Mutating a minibinder against a Chloroflexota response regulator

The target, a response regulator from a Chloroflexota bacterium, or possibly one domain of it: MTTLLYVEDHPPARLLMQAIIAELTDCELITAESGAAARALLTQHTPDLYIIDLDLPDTDGLALAAALTQTHAAPVILVSAYAEAIQTDQFTHSDYVYLAKPLDPDDVAAAVRRALARH

The starting binder, 64 residues long: RRSKKARELLKLLREFDEEAEKGDEKSSESFKEKFEELKKLVKEDPDFGKYLKGIEEFEKYLAA

Structure prediction before any mutation:
């Protein structure tokens, strides 16, 4: 059973991701509404992939990705509403996969499959 | 059949997420009507029962 952790504070986005993963993949999804909630879930879960929104209420999404992977190494997908601006600066400095909002269900599913195939 | 219903669900959810990212959901009457359509789709199809908790969370979000 492949388990994904999605960190996102916005309920509509969490529901969209739940539906994408359930309908387009065979993975199980667990969600966290904040960086603190995500860290707490790692005491009981070992996700195979992290999907992290860059705009979280309590932390920087990049800082969270570093903290989570240090605890449990796994691939990271970052989600941002500002993907075009990030592509010029941050995407060229990172091994992480980036997805732009609004999320396209097929693009998300493909990114998940590709990230899991590489680990 | 199943994938067609799943695609309809995903399309509605993507539209809601797009409007929520813009911050326009409070001012849109069509957004509220689409949310009622989403609730009906989830409640009327036994394959979508797993989304009921997420619908409840979404309702709390809209009421805030």
């Amino acid at each position: 059973m492949t388990t994904l952790l999605y960190v996102e504070d916005h309920p509509p986005a969490r529901l969209l991701m739940q539906a994408i993963i359930a309908e387009l993949t065979d993975c199980e999804l667990i969600t966290a509404e904040s960086g603190a909630a995500a860290r707490a879930l790692l005491t009981q879960h070992t996700p195979d992939l992290y999907i992290i929104d860059l705009d979280l209420p309590d932390t920087d999404g990049l800082a969270l990705a570093a903290a989570l992977t240090q605890t449990h190494a796994a691939p990271v997908i970052l989600v941002s509403a500002y993907a075009e601006a990030i592509q010029t600066d941050q995407f060229t400095h990172s091994d992480y996969v980036y997805l732009a909002k609004p999320l396209d269900p097929d693009d998300v599913a493909a990114a998940v499959r590709r990230a899991l195939a590489r680990h | 059949r199943r994938s067609k219903k799943a695609r309809e669900l995903l399309k509605l959810l993507r539209e809601f997420d797009e409007e929520a990212e813009k911050g326009d959901e409070k001012s849109s009457e069509s957004f509220k009507e689409k949310f009622e359509e989403l609730k009906k789709l989830v409640k009327e199809d036994p394959d979508f029962g797993k989304y009921l908790k997420g619908i409840e969370e979404f309702e709390k979000y809209l009421a805030a």

The site is a largely nonpolar helical stretch of the target from P11 to L24, together with nearby target H10 and the segment from P102 to P105. The binder covers it with its first and fourth helices. Below, target residues are marked as such, and all others are the binder's. All structures and outcomes here are computed predictions, plausible but not checked by experiment.

The starting binder is the baseline for step 1: L to Y at position 10, R to S at 14, E to H at 21 and F to Q at 48. In the first helix, L10 sits among target A19, I20, L24 and P105, R14 hydrogen-bonds to the backbone of target L103 and pairs with target D104, and E21 pairs with target K101. F48, in a loop, grazes target E23. The variant is predicted to bind much more weakly. No reliable pose emerges, so contacts cannot explain the loss.

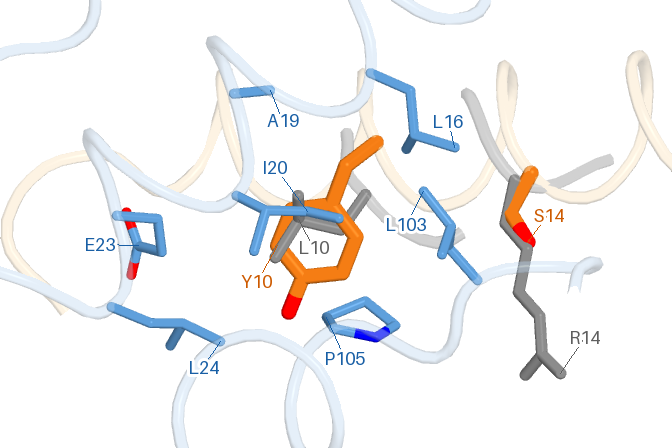
L to Y at 10 and R to S at 14 near target A19, I20 and L103, with old side chains gray, new ones orange and target residues blue. In every panel, a dashed line is a polar contact in that particular model; the description keeps to bonds found in a majority of the models.

Step 2 changes R to I at position 14, E to I at 18, F to R at 48 and Y to H at 61. E18 rests on target P102, while Y61, in the fourth helix, covers target H10, P11 and P12. Predicted binding is much weaker. I14 touches target L16 and P105 but cannot make arginine's polar bonds, and H61 only brushes target P11. Both losses probably matter.

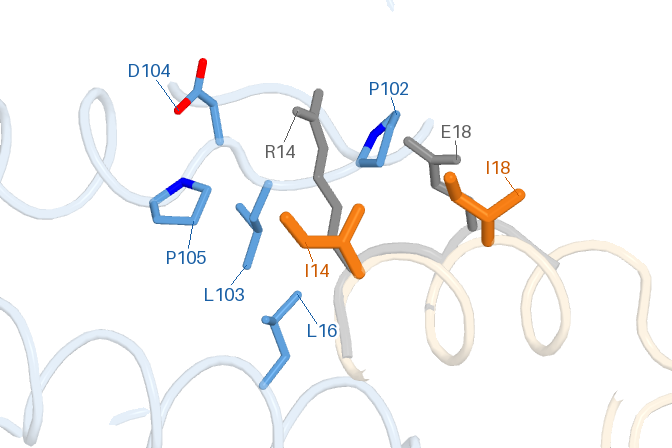
R to I at 14 and E to I at 18, with target L16 and P102 to P105.

Step 3 makes A to G at position 6, L to I at 10, E to Y at 21 and E to K at 57. A6 touches target E23, and E57 forms a salt bridge with target R14. Binding is predicted to stay about the same, so the baseline stands. I10 keeps leucine's partners and Y21 lies against target A81, K101 and P102, but K57 puts a positive charge beside target R14. Gains and losses may cancel.

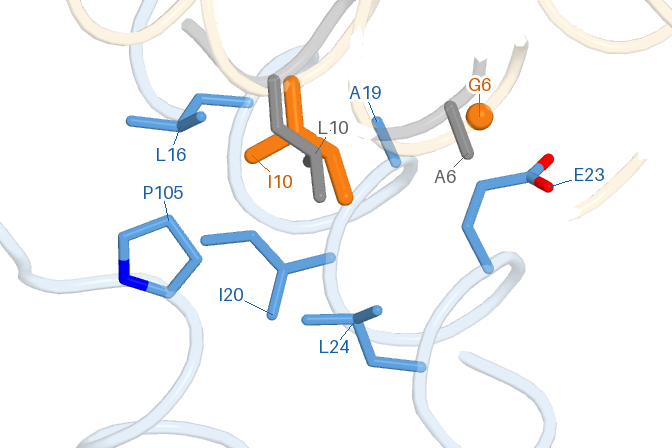
L to I at 10 and A to G at 6, with target I20, E23 and L24.

Step 4 pairs L to I at position 10 with L to V at 13, where L13 lies on target L15 and L16. The pair is predicted to bind more weakly. V13 keeps both neighbours, though the shorter side chain may fill the space less well, and R14 loses its salt bridge to target D104.

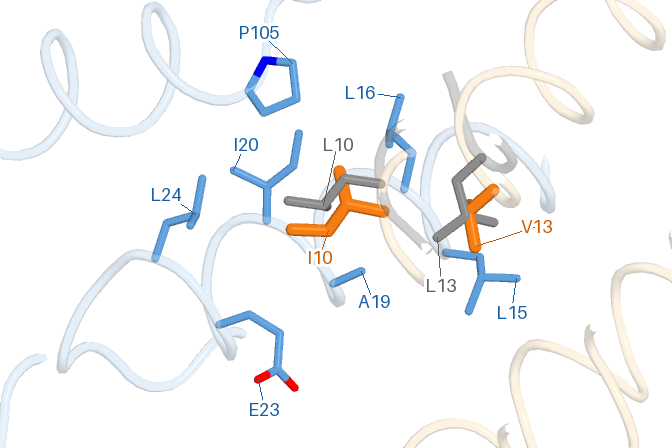
L to I at 10 and L to V at 13, with target L15, L16 and I20.

Step 5 combines L to I at position 10 with K to R at 11, which has no lasting target contact. Predicted binding is essentially unchanged, and neither mutation is kept. I10 meets the same residues as leucine and R11 stays free. The bridge to target D104 is lost here too, which points to V13 as the likelier cost in step 4.

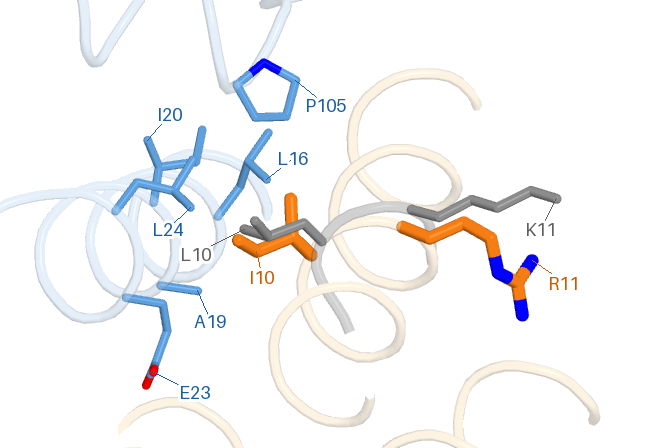
L to I at 10 and K to R at 11, with target A19, I20 and L24.

Step 6 makes L to V at position 13, on the target's leucine pair, and E to R at 29, off the interface in the third helix. The model predicts weaker binding. R29 finds no partner, while L10 slips off target P105 and R14 packs differently. A smaller residue at 13 may alter how the helix sits.

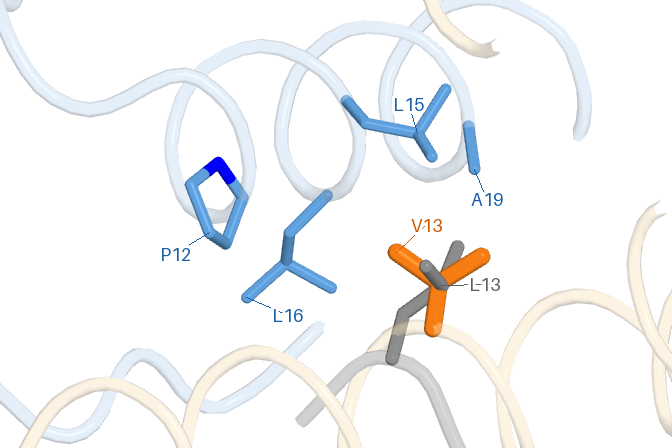
L to V at 13, with target L15 and L16.

Step 7 changes L to I at position 13, R to H at 14, E to L at 21 and F to V at 48. R14 and E21 supply salt bridges to target D104 and K101. This design is predicted to bind far more weakly. It has no dependable pose, so blaming the lost charges is only a guess.

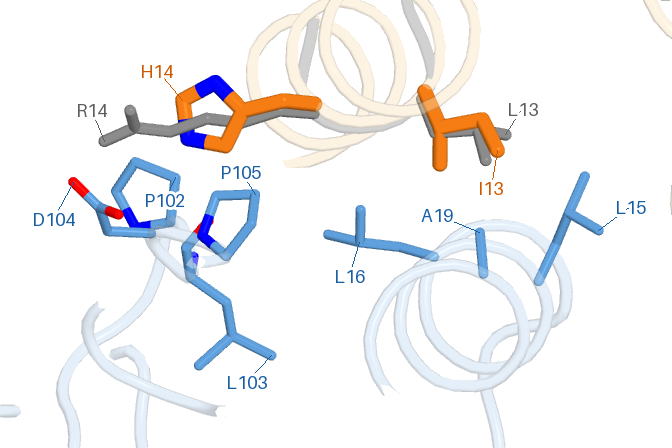
R to H at 14 and L to I at 13, with target L15, L16, L103 and D104.

Step 8 alters the fourth helix: Y to F at position 51 and F to L at 58. Y51 lies on target L15, Q18 and A19 and hydrogen-bonds to target E23, while F58 touches target P12. The variant is predicted to bind more tightly and becomes the baseline. F51 gives up the hydrogen bond but adds packing on target A22 and E23, L58 spans target P11, P12 and L15, and R14 gains a bond to the backbone of target P102. A closer nonpolar fit is the likely reason, though neither mutation is tested alone.

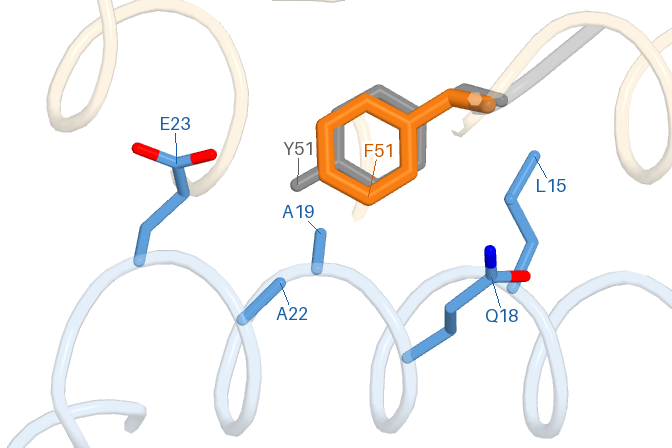
Y to F at 51, with target L15, Q18, A19, A22 and E23.

Step 9 makes L to V at position 13, R to M at 14, D to N at 17 and I to M at 55. R14 bonds to the backbone of target P102 and L103, D17 bonds to that of target A13, and I55 grazes target L15. Much weaker binding is predicted. N17 keeps its bond, but M14 touches only target P105. Releasing the target's loop probably contributes.

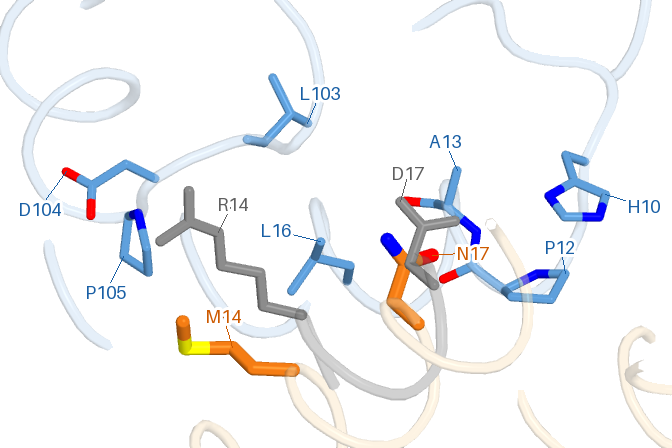
R to M at 14 and D to N at 17, with target A13, L103 and P105.

Step 10 changes S to M at position 3, L to V at 13, E to N at 21 and F to L at 48. S3 has no stable partner, and E21 pairs with target K101. The result is predicted to bind much more weakly. M3 reaches target E23, but N21 and L48 make no lasting contact, and R7 loses its salt bridge to target D106. The new contact apparently cannot offset the losses.

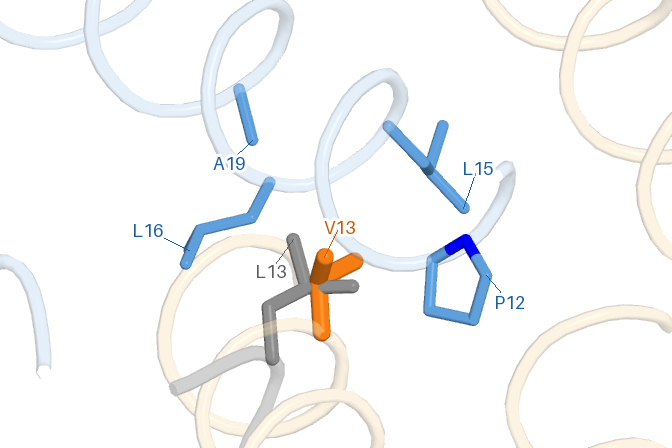
L to V at 13, with target P12, L15, L16 and A19.

Step 11 makes E to I at position 18, A to S at 20, E to D at 44 and Y to F at 61. E18 touches target P102, A20 touches target P12, E44 is off the interface, and Y61 hydrogen-bonds to target H10. Predicted binding is tighter, and all four mutations enter the baseline. I18 and F61 retain the old packing, while S20 and E21 now bond to target H10, with E21 leaving target K101. New partners for the histidine and a nonpolar neighbour for target P102 may both help.

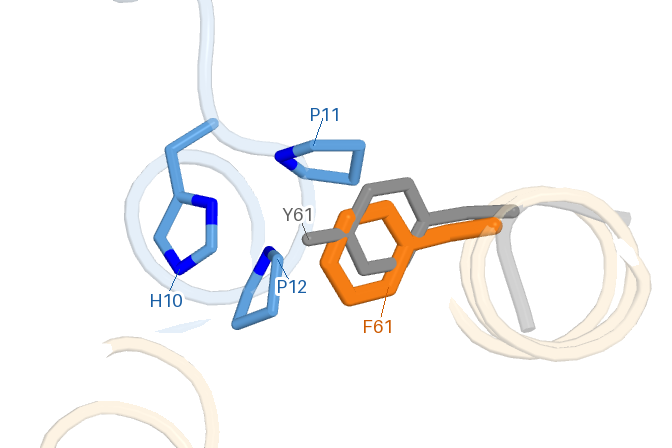
Y to F at 61, with target H10, P11 and P12.

Step 12 changes I to V at position 18, E to N at 21, I to V at 55 and F to I at 61, whose ring covers target H10, P11 and P12. The variant is predicted to bind more weakly. V18 and N21 keep their partners, but I61 reaches only target P11, and K50 loses its backbone bond to target Q18. A broad ring probably suits this patch better than a branched chain.

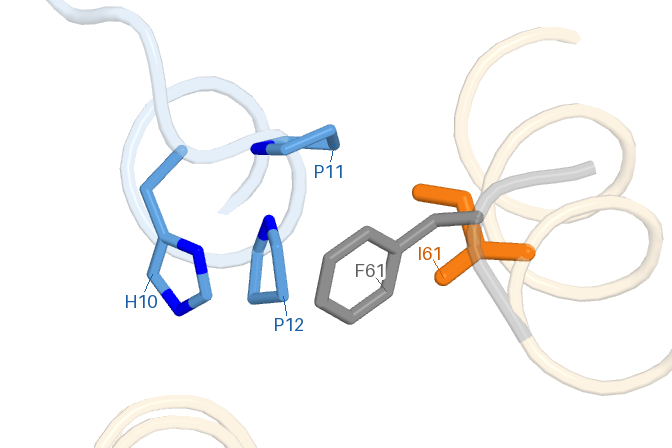
F to I at 61, with target H10, P11 and P12.

Step 13 makes K to A at position 5, which has no stable contact, and L to I at 10, in the patch around target I20. Binding is predicted to weaken. The binder shifts: I10 leaves target L24 and P105, and R7 and R14 lose their bonds to target D106 and L103. The contacts do not reveal why such modest mutations move it.

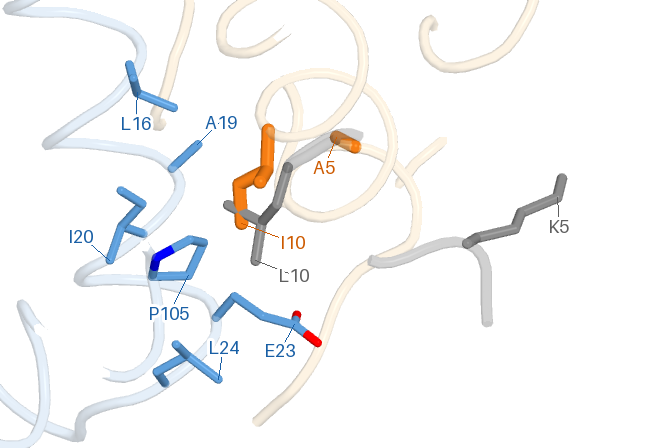
L to I at 10 and K to A at 5, with target I20, L24 and P105.

Step 14 changes R to T at position 2, L to V at 9, L to F at 10 and R to I at 14. R2 and L9 skim target E23 and A19, while R14 holds the backbone of the target's loop. The prediction is weaker binding. F10 keeps leucine's partners, and I14 rests on target L16 and P105 without hydrogen bonds, again a likely cost.

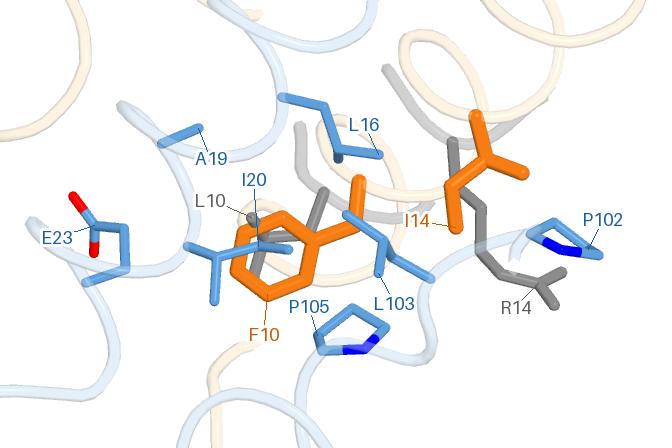
L to F at 10 and R to I at 14, with target L16, I20, L103 and P105.

Step 15 makes F to T at position 16 and D to Q at 17. Both old residues touch target P12, and D17 bonds to the backbone of target A13. The pair is predicted to bind more weakly. T16 hardly reaches the proline, and the longer Q17 packs without the backbone bond. Either could be responsible.

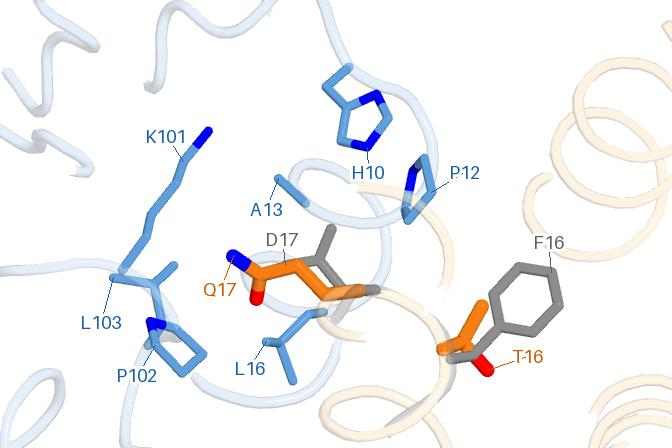
D to Q at 17 and F to T at 16, with target P12, A13 and L16.

Step 16 changes R to K at position 7 and F to R at 48. R7 pairs with target D106, and F48 grazes target E23. Predicted binding is far weaker. Neither new residue holds the target, K50 loses its bonds to target Q18 and E23, and D45 and D47 sit near the like-charged target E23. F48 may support the shape of the binder's own loop, which would fit the large predicted loss in every variant replacing it.

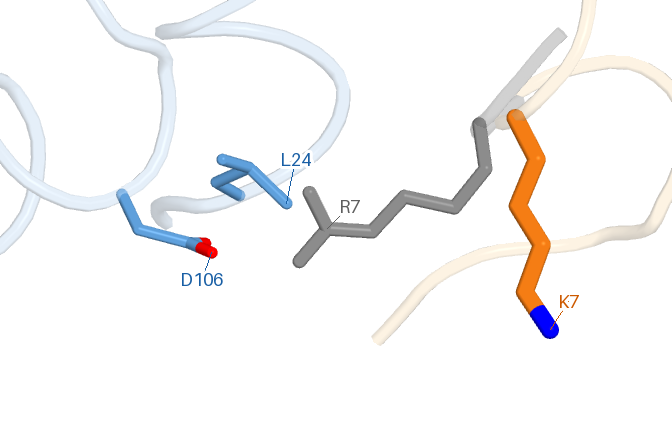
R to K at 7, with target L24 and D106.

Step 17 makes A to S at position 6, L to I at 10, E to N at 21 and K to E at 43. A6 touches target E23, L10 fills its nonpolar patch, E21 bonds to target H10, and K43 is off the interface. The design is predicted to bind more tightly and becomes the baseline. S6 adds a hydrogen bond to target E23, while I10 and N21 keep the existing partners. The hydroxyl is a plausible source of the gain, but it is not isolated.

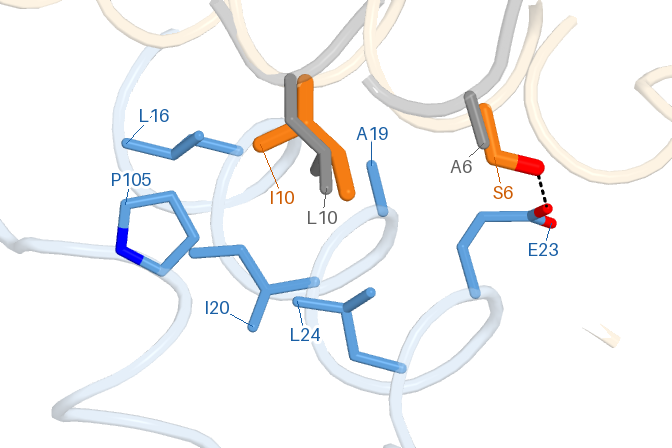
L to I at 10 and A to S at 6, with target I20, E23 and L24.

Step 18 changes R to E at position 2, L to V at 13, D to F at 17 and S to R at 30. R2 touches target L24, L13 the target's leucine pair, and D17 target P12, A13 and L16, while S30 is free. Weaker binding is predicted. F17 spreads to target H10, K101 and P102, but N21 loses its bond to target H10 and E2 has no partner. The ring may crowd the histidine, and V13 may add to the cost.

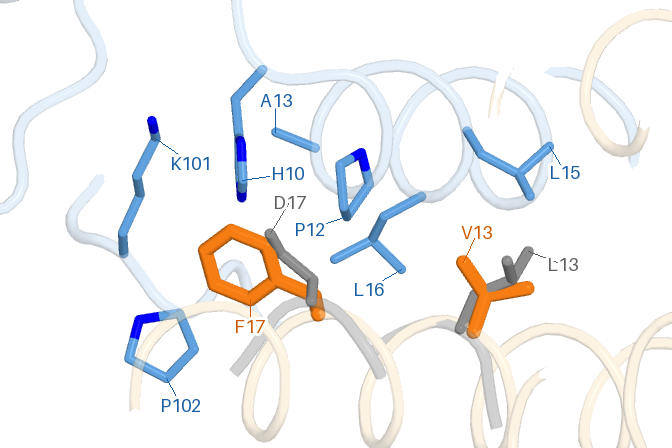
D to F at 17 and L to V at 13, with target H10, P12, L16 and P102.

The best design comes from step 17, carries the mutations of steps 8 and 11 as well, and is predicted to bind much more tightly than the start, with a confidently modelled interface: RRSKKSRELIKLLREFDIESNKGDEKSSESFKEKFEELKKLVEDDPDFGKFLKGIEELEKFLAA

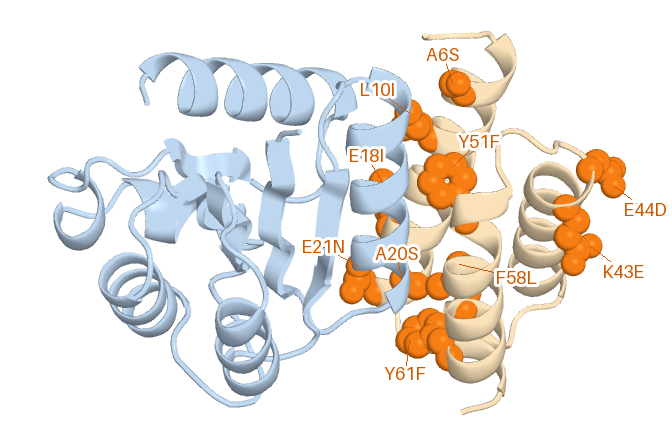
The final complex, with the target pale blue, the binder pale orange and side chains that differ from the start as orange spheres.

The predictions favor a nonpolar core against the target's helix: leucine or isoleucine at binder position 10, leucine at 13, F51 over target L15 to E23, and F16, L58 and F61 around target P12, with I18 on target P102 nearby. At the rim they favor well-placed polar groups: R14 bonding to the backbone of target L103, D17 beside target A13, S20 and N21 at target H10, S6 at target E23, and E57 opposite target R14.

They disfavor replacing R14 or D17, putting valine or isoleucine at 13, and losing the six-membered ring at 61. They also argue for keeping F48 despite its slight contact with the target, and more tentatively R7. Because the mutations come in groups, the preferences that recur, for L13, R14 and F48, are the best supported.